Single-residue changes in a minibinder against an OmpR/PhoB-type domain

Target, an OmpR/PhoB-type domain-containing protein from a Gammaproteobacteria bacterium: MTENAQQCSEWKDVKIDHRSRRVYCCFREIAISPREYRILELLIKNPGKVFSREEIITSVWGKKVHIGSRVIDVYVRRLRKALNSNNSCQFGIRTARSFGYSIDYIK

Starting binder, 79 residues: SSEAEFRARVRAKLVEYRKDLRELAREILREELANAKEQGMTEAEVRAKARDWFNKAWEEHKVAVAIDVREEMEEEAQQ

Structure prediction before any mutation:
């Protein structure tokens, strides 16, 4: 890993430009909220890792925030819709039943 | 004012998120109804569980949205 990897994060056909905070899937820019961006950033920096809802909250909102984990399900739903808008990607956010979410190949 | 803008943004986001929350609750309900007999649950019990999930999730979203809007407004003020 080089120091320049911090300017962009890339996994398969997903690219995040950290300077502009723009997200690309299959070479097309997708529109996501700042919170969805942070969730996606967490997941693609650790492909295959299952993050619990609590871990996502802590990483994205911080340790001192008291919000319920059910919000993660809606944010992930919105993020999935944005990622699937191109319908050509062979990856996605996987629900690891009872454990949380990861980003993986879905085929 | 800043506080009036905060409230307006929160309301707008909550309208948006409530729609997604309803869609998600319907998906959960559909899945649970399909499994109701195996789970030993009546349809009424499954519907009550889904309603309870929605109400709790809605309260949680109100908190999350307020935090998100406050943070967004603070970032804009620094630009």
């Amino acid at each position: 890993m080089t120091e320049n990897a911090q300017q962009c994060s890339e996994w398969k056909d997903v690219k995040i430009d950290h300077r502009s905070r723009r997200v690309y899937c299959c070479f097309r820019e997708i529109a996501i909220s700042p919170r969805e961006y942070r969730i996606l950033e967490l997941l693609i920096k650790n492909p295959g890792k299952v993050f619990s809802r609590e871990e996502i909250i802590t990483s994205v909102w911080g340790k001192k925030v008291h919000i319920g984990s059910r919000v993660i399900d809606v944010y992930v739903r919105r993020l999935r819709k944005a990622l699937n808008s191109n319908n050509s990607c062979q990856f996605g956010i996987r629900t690891a039943r009872s454990f949380g979410y990861s980003i993986d190949y879905i085929k | 004012s800043s506080e009036a803008e905060f409230r307006a943004r929160v309301r707008a986001k909550l309208v948006e998120y409530r729609k997604d929350l309803r869609e998600l609750a319907r998906e959960i309900l559909r899945e649970e109804l399909a499994n109701a007999k195996e789970q030993g649950m009546t349809e009424a019990e499954v519907r009550a569980k889904a309603r309870d999930w929605f109400n709790k999730a809605w309260e949680e979203h109100k908190v999350a949205v307020a935090i998100d809007v406050r943070e967004e407004m603070e970032e804009e003020a620094q630009q």

The site centred on a target helix carrying basic residues (R70, R77, R78, K81) around a hydrophobic patch (V71, V74, Y75), with R21, R35 and W61 also contributing. The binder met it with two helices. Each design made one change to the parent sequence, the best so far. All structures and outcomes were computed rather than measured, with each effect obtained by comparing predicted interfaces.

1. E60F, in binder helix 2, ranked far worse than the parent sequence. The glutamate had lain against target G68 and R70, forming a salt bridge with R70 and hydrogen-bonding to its backbone. Phenylalanine can form neither bond, which may explain why the binder could no longer be placed reliably.

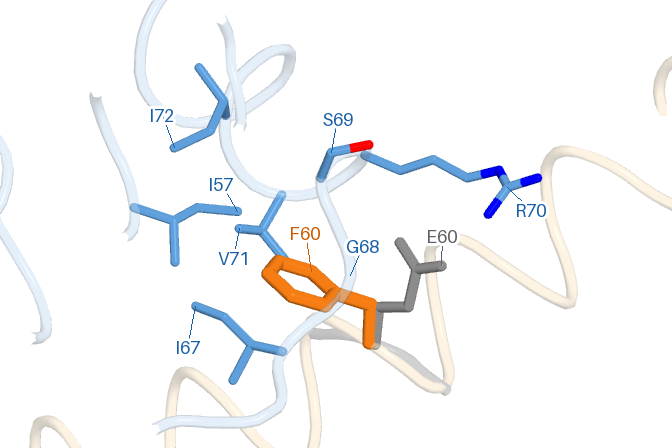
E60F overlaid on the parent pose near target G68 and R70, with the old side chain gray, the new one orange and target residues blue. Only one of the repeated predictions is pictured each time, with dashes for its possible hydrogen bonds; a bond that most other predictions lack is treated as absent in the text.

2. D20Q, in helix 1, was predicted to be strongly deleterious. Salt bridges to target R78 and K81 gave way to a hydrogen bond with R78, and binder E16 lost its own bridge to R78. A neutral amide appeared to be a poor substitute for charge in this basic cluster.

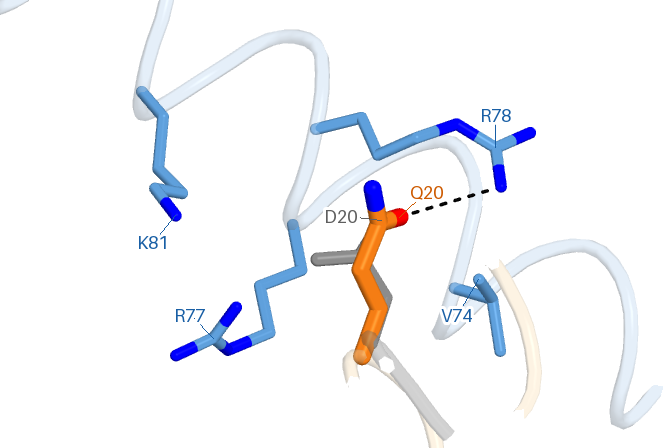
D20Q beside target R77, R78 and K81.

3. D68R, in helix 2, underperformed badly in silico. The aspartate had paired with target R35 and hydrogen-bonded to W61 and Y75. With arginine, no dependable binding mode emerged, plausibly because a long, positive side chain now faced R35.

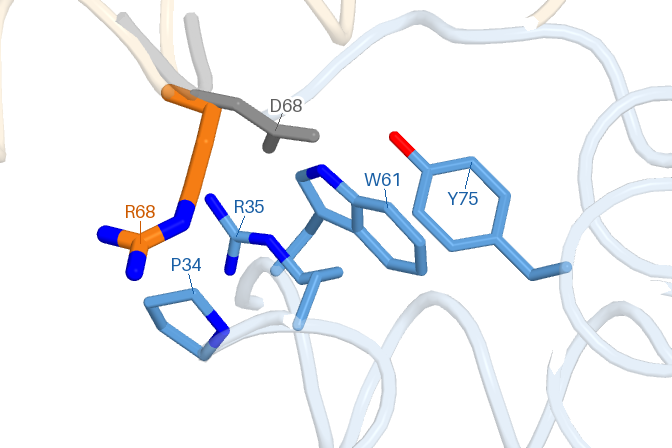
D68R overlaid on the parent pose near target R35, W61 and Y75.

4. A64I, in helix 2, ranked worse. Alanine had touched target V71, while isoleucine also reached W61 and I67. The added contacts did not explain the decline, although a branched side chain may have fitted this space less comfortably.

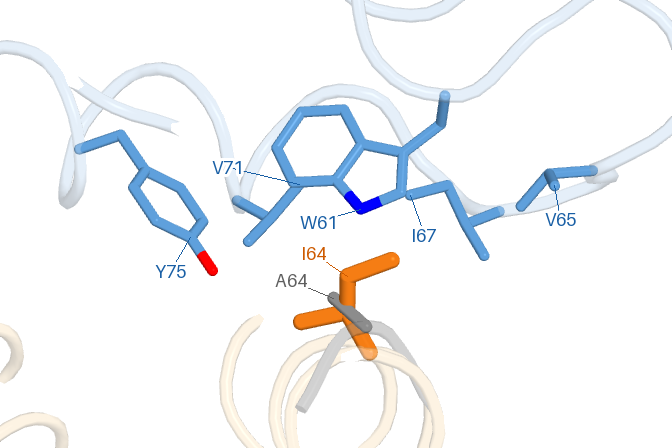
A64I with target W61, I67 and V71.

5. A64F was expected to give a much weaker binder. With an aromatic ring replacing the methyl group against target V71, the binder's placement became uncertain, suggesting that room here was limited.

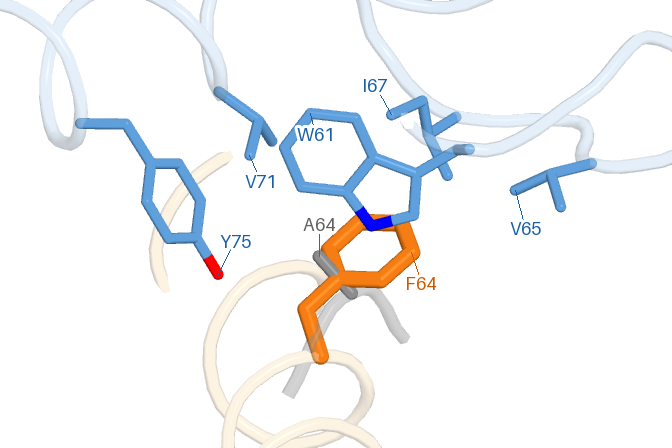
A64F near target W61, I67 and V71.

6. E71D, in helix 2, outperformed the parent sequence in silico and was carried forward. The shorter acid kept the salt bridge to target R35, and binder Y17 gained a hydrogen bond to target E36. Holding the same charge closer to the backbone may have improved how the binder sat.

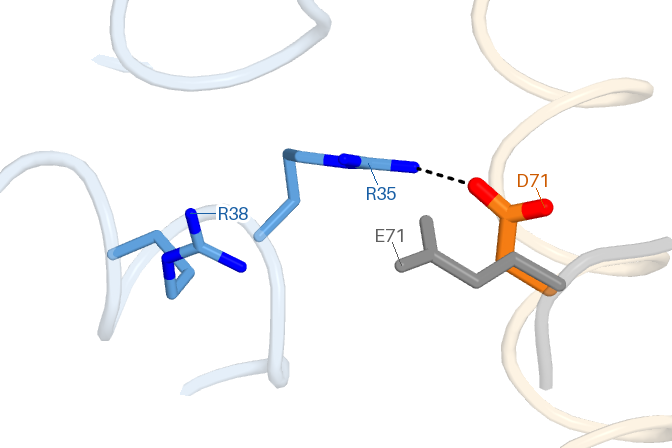
E71D beside target R35 and R38.

7. D68E made the modelled interaction much weaker than that of the new parent sequence. Glutamate still touched target R35 and hydrogen-bonded to Y75, but lost the R35 salt bridge and the bond to W61. This position evidently depended on side-chain length as well as charge.

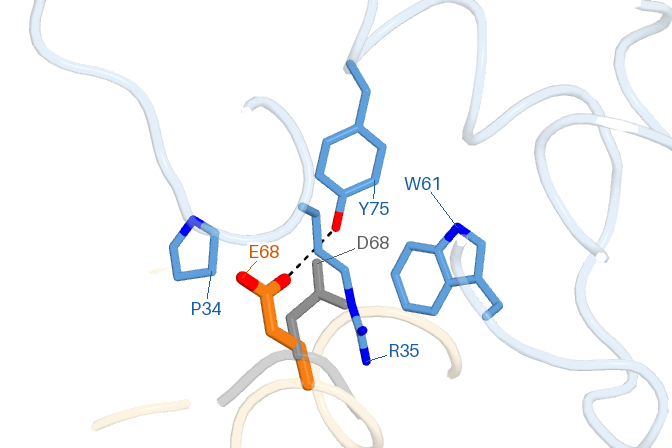
D68E with target R35, W61 and Y75.

8. D20L ranked far worse. Leucine removed the carboxylate that had bridged target R78 and K81, and the complex could not be modelled with confidence. A hydrophobic side chain presumably offered these charged partners little.

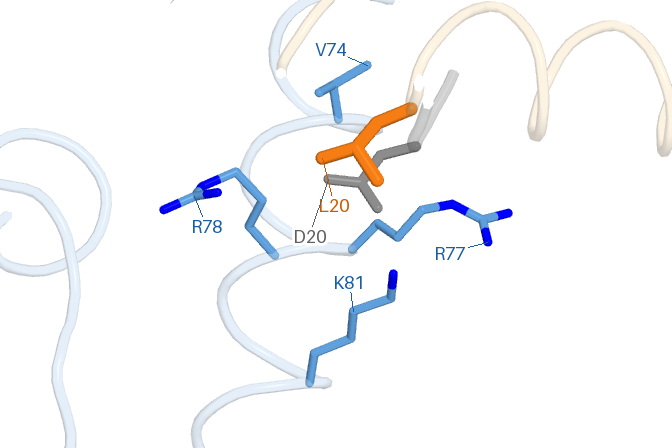
D20L near target R78 and K81.

9. D20Q, now in the E71D background, again underperformed by a wide margin in silico. Glutamine rested against target R78 without either salt bridge, and binder E16 and Y17 also lost contacts. New packing of binder L24 against target V74 and R77 apparently did not compensate.

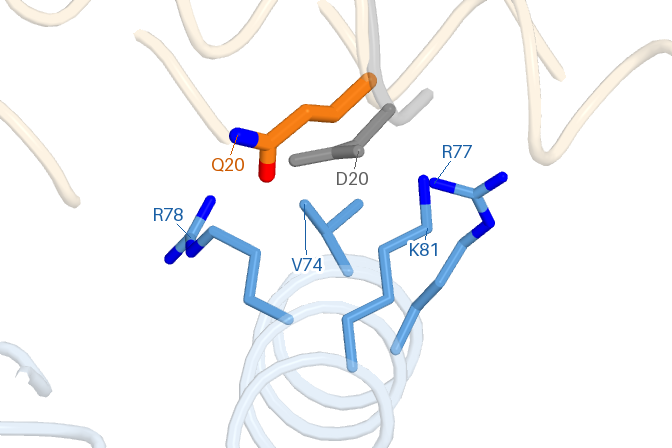
D20Q with target V74, R77, R78 and K81.

10. E23S, in helix 1, was predicted to be deleterious. The salt bridge to target R77 became a hydrogen bond, so serine kept a polar link but probably gave up useful electrostatic attraction.

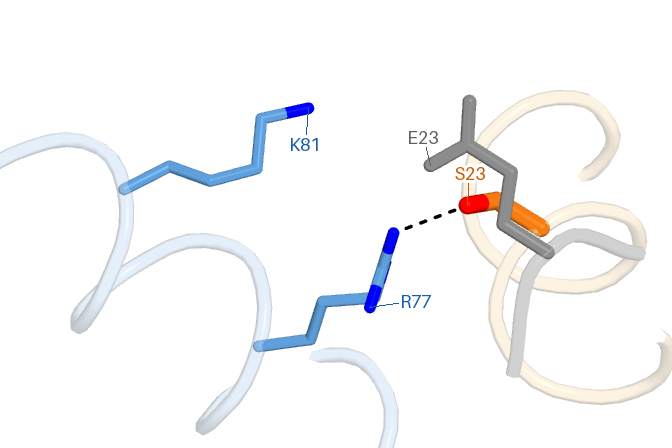
E23S beside target R77 and K81.

11. With D20E, the modelled interaction weakened sharply. Glutamate stayed against target R78 but, despite its charge, bridged neither R78 nor K81. Together with the glutamine and leucine results, this suggested a need for a carboxylate at aspartate's reach.

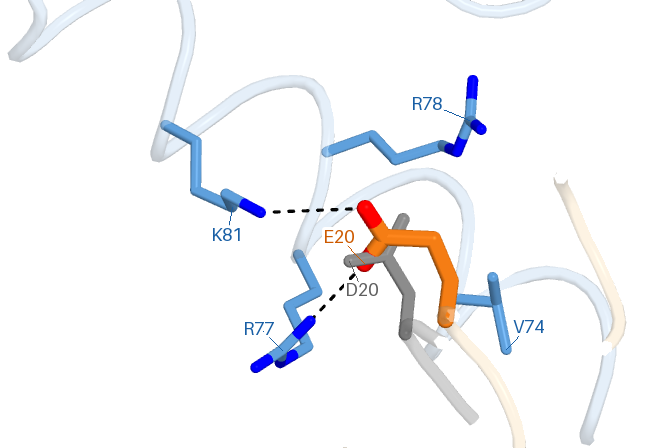
D20E near target R78 and K81.

12. E16Q, in helix 1, ranked far worse. The salt bridge to target R78 dwindled to a glancing contact, and binder Y17 lost its bond to target E36. As glutamine is close to glutamate in size, the missing charge was the likely cause.

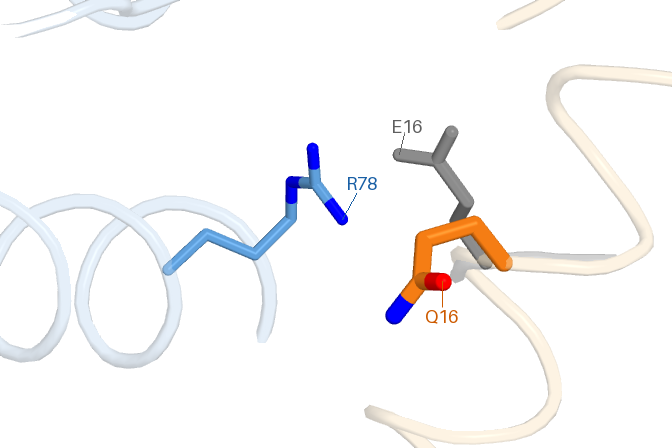
E16Q beside target R78.

13. E75G, late in helix 2, was predicted to be strongly deleterious. It removed the acid paired with target R21 and left the binding mode unresolved. Glycine may also have loosened the helix, and the two effects could not be separated.

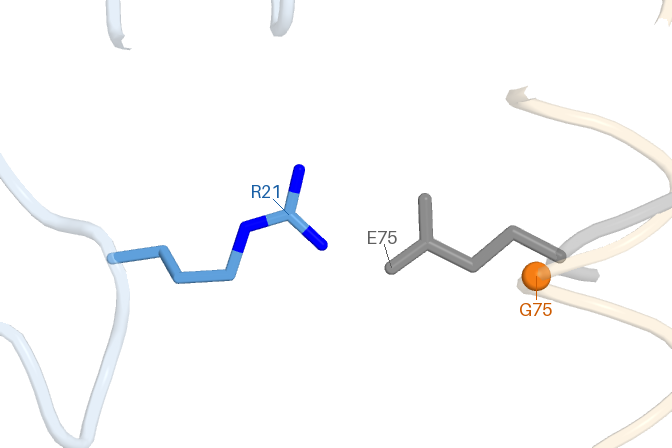
E75G near target R21.

14. E16F was expected to yield a far weaker binder. The ring only grazed target R78, the glutamate's salt-bridge partner, while binder Y17 switched its hydrogen bond from target E36 to Y75. Aromatic bulk, like the earlier amide, seemed unable to replace the charge.

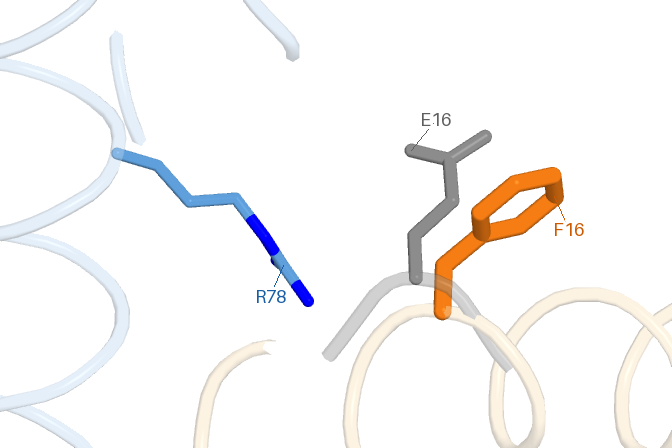
E16F with target R78.

15. V65A, in helix 2, underperformed in silico. Valine had only brushed target Y75, and alanine made no persistent contact. Binder A64 lost its packing against target V71, and binder Y17 its bond to target E36, so valine may have supported the interface indirectly.

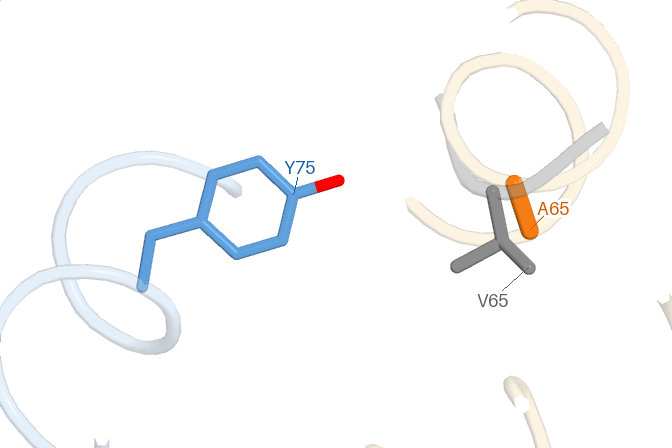
V65A near target Y75.

16. A64S ranked far worse. Serine kept alanine's contacts with target I67 and V71, although binder Y17 lost its bond to target E36. The local contacts did not explain so large a drop; one possibility was the cost of burying a hydroxyl against nonpolar side chains.

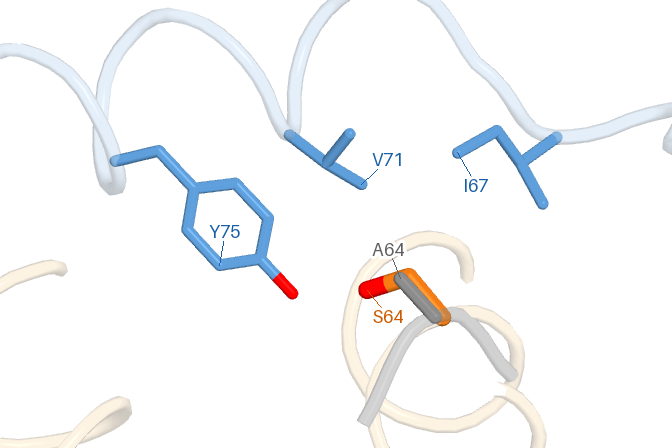
A64S beside target I67, V71 and Y75.

17. D68K greatly weakened the modelled interaction. Lysine could not reproduce the aspartate's network with target R35, W61 and Y75, and no reliable docked arrangement was found. As with arginine, repulsion from R35 probably contributed.

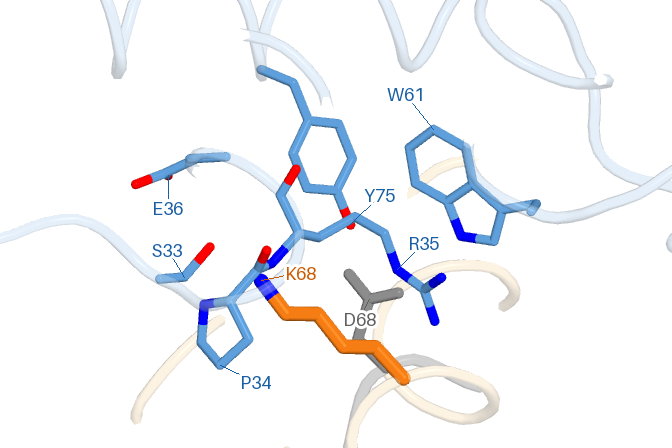
D68K overlaid on the parent pose near target R35, W61 and Y75.

18. H61M, in helix 2, was predicted to be beneficial and joined E71D in the parent sequence. Methionine retained histidine's contacts with target V71 and V74 and also reached Y75, suggesting that a flexible, nonpolar chain suited this patch better. The bond from binder Y17 to target E36 disappeared, so it was apparently dispensable.

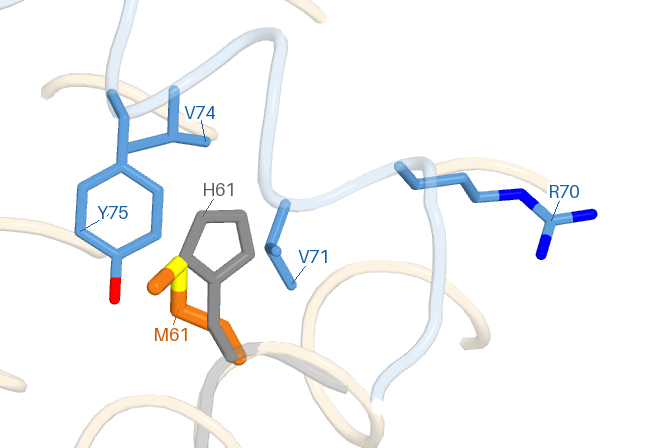
H61M with target V71, V74 and Y75.

19. L24V, in helix 1, was predicted to be neutral and was not kept. Leucine had touched target D73, and valine added V74 and R77. Binder D20 gained a salt bridge to target R77 while binder E16 and E23 lost their bridges, so gains and losses may have cancelled.

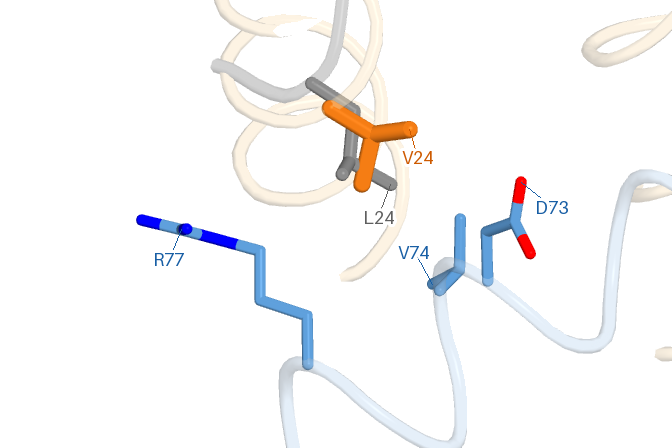
L24V beside target D73, V74 and R77.

The best design carried E71D and H61M, ranked far better than the starting binder and had a confidently predicted interface.

Final sequence: SSEAEFRARVRAKLVEYRKDLRELAREILREELANAKEQGMTEAEVRAKARDWFNKAWEEMKVAVAIDVRDEMEEEAQQ

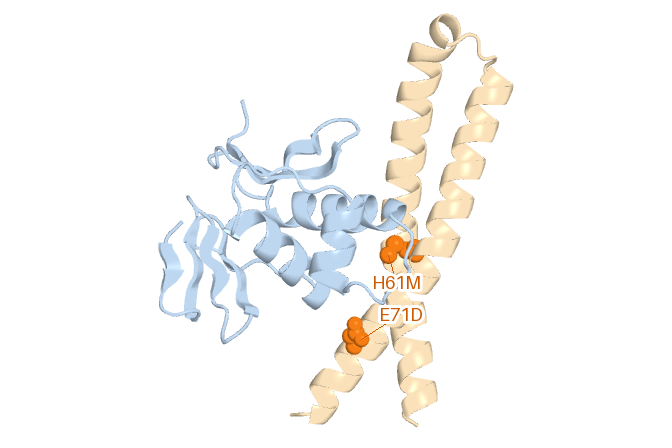
The final complex, with the target pale blue, the binder pale orange and the side chains from H61M and E71D as orange spheres.

Overall, the predictions favored acidic binder residues surrounding a nonpolar centre. On helix 1, E16, D20 and E23 engaged the target's R77, R78 and K81 cluster. On helix 2, E60 paired with target R70, binder D68 and D71 with target R35, and binder E75 with target R21. Length mattered alongside charge, since aspartate ranked above glutamate at binder positions 20, 68 and 71.

Against the target's hydrophobic patch, the predictions favored methionine over histidine at binder position 61, a small nonpolar alanine at 64 and valine over alanine at 65, while 24 accepted leucine or valine. The changes to avoid were neutralizing the paired acids, lengthening D20 or D68, placing positive charge at 68, and adding bulk or polarity at 64.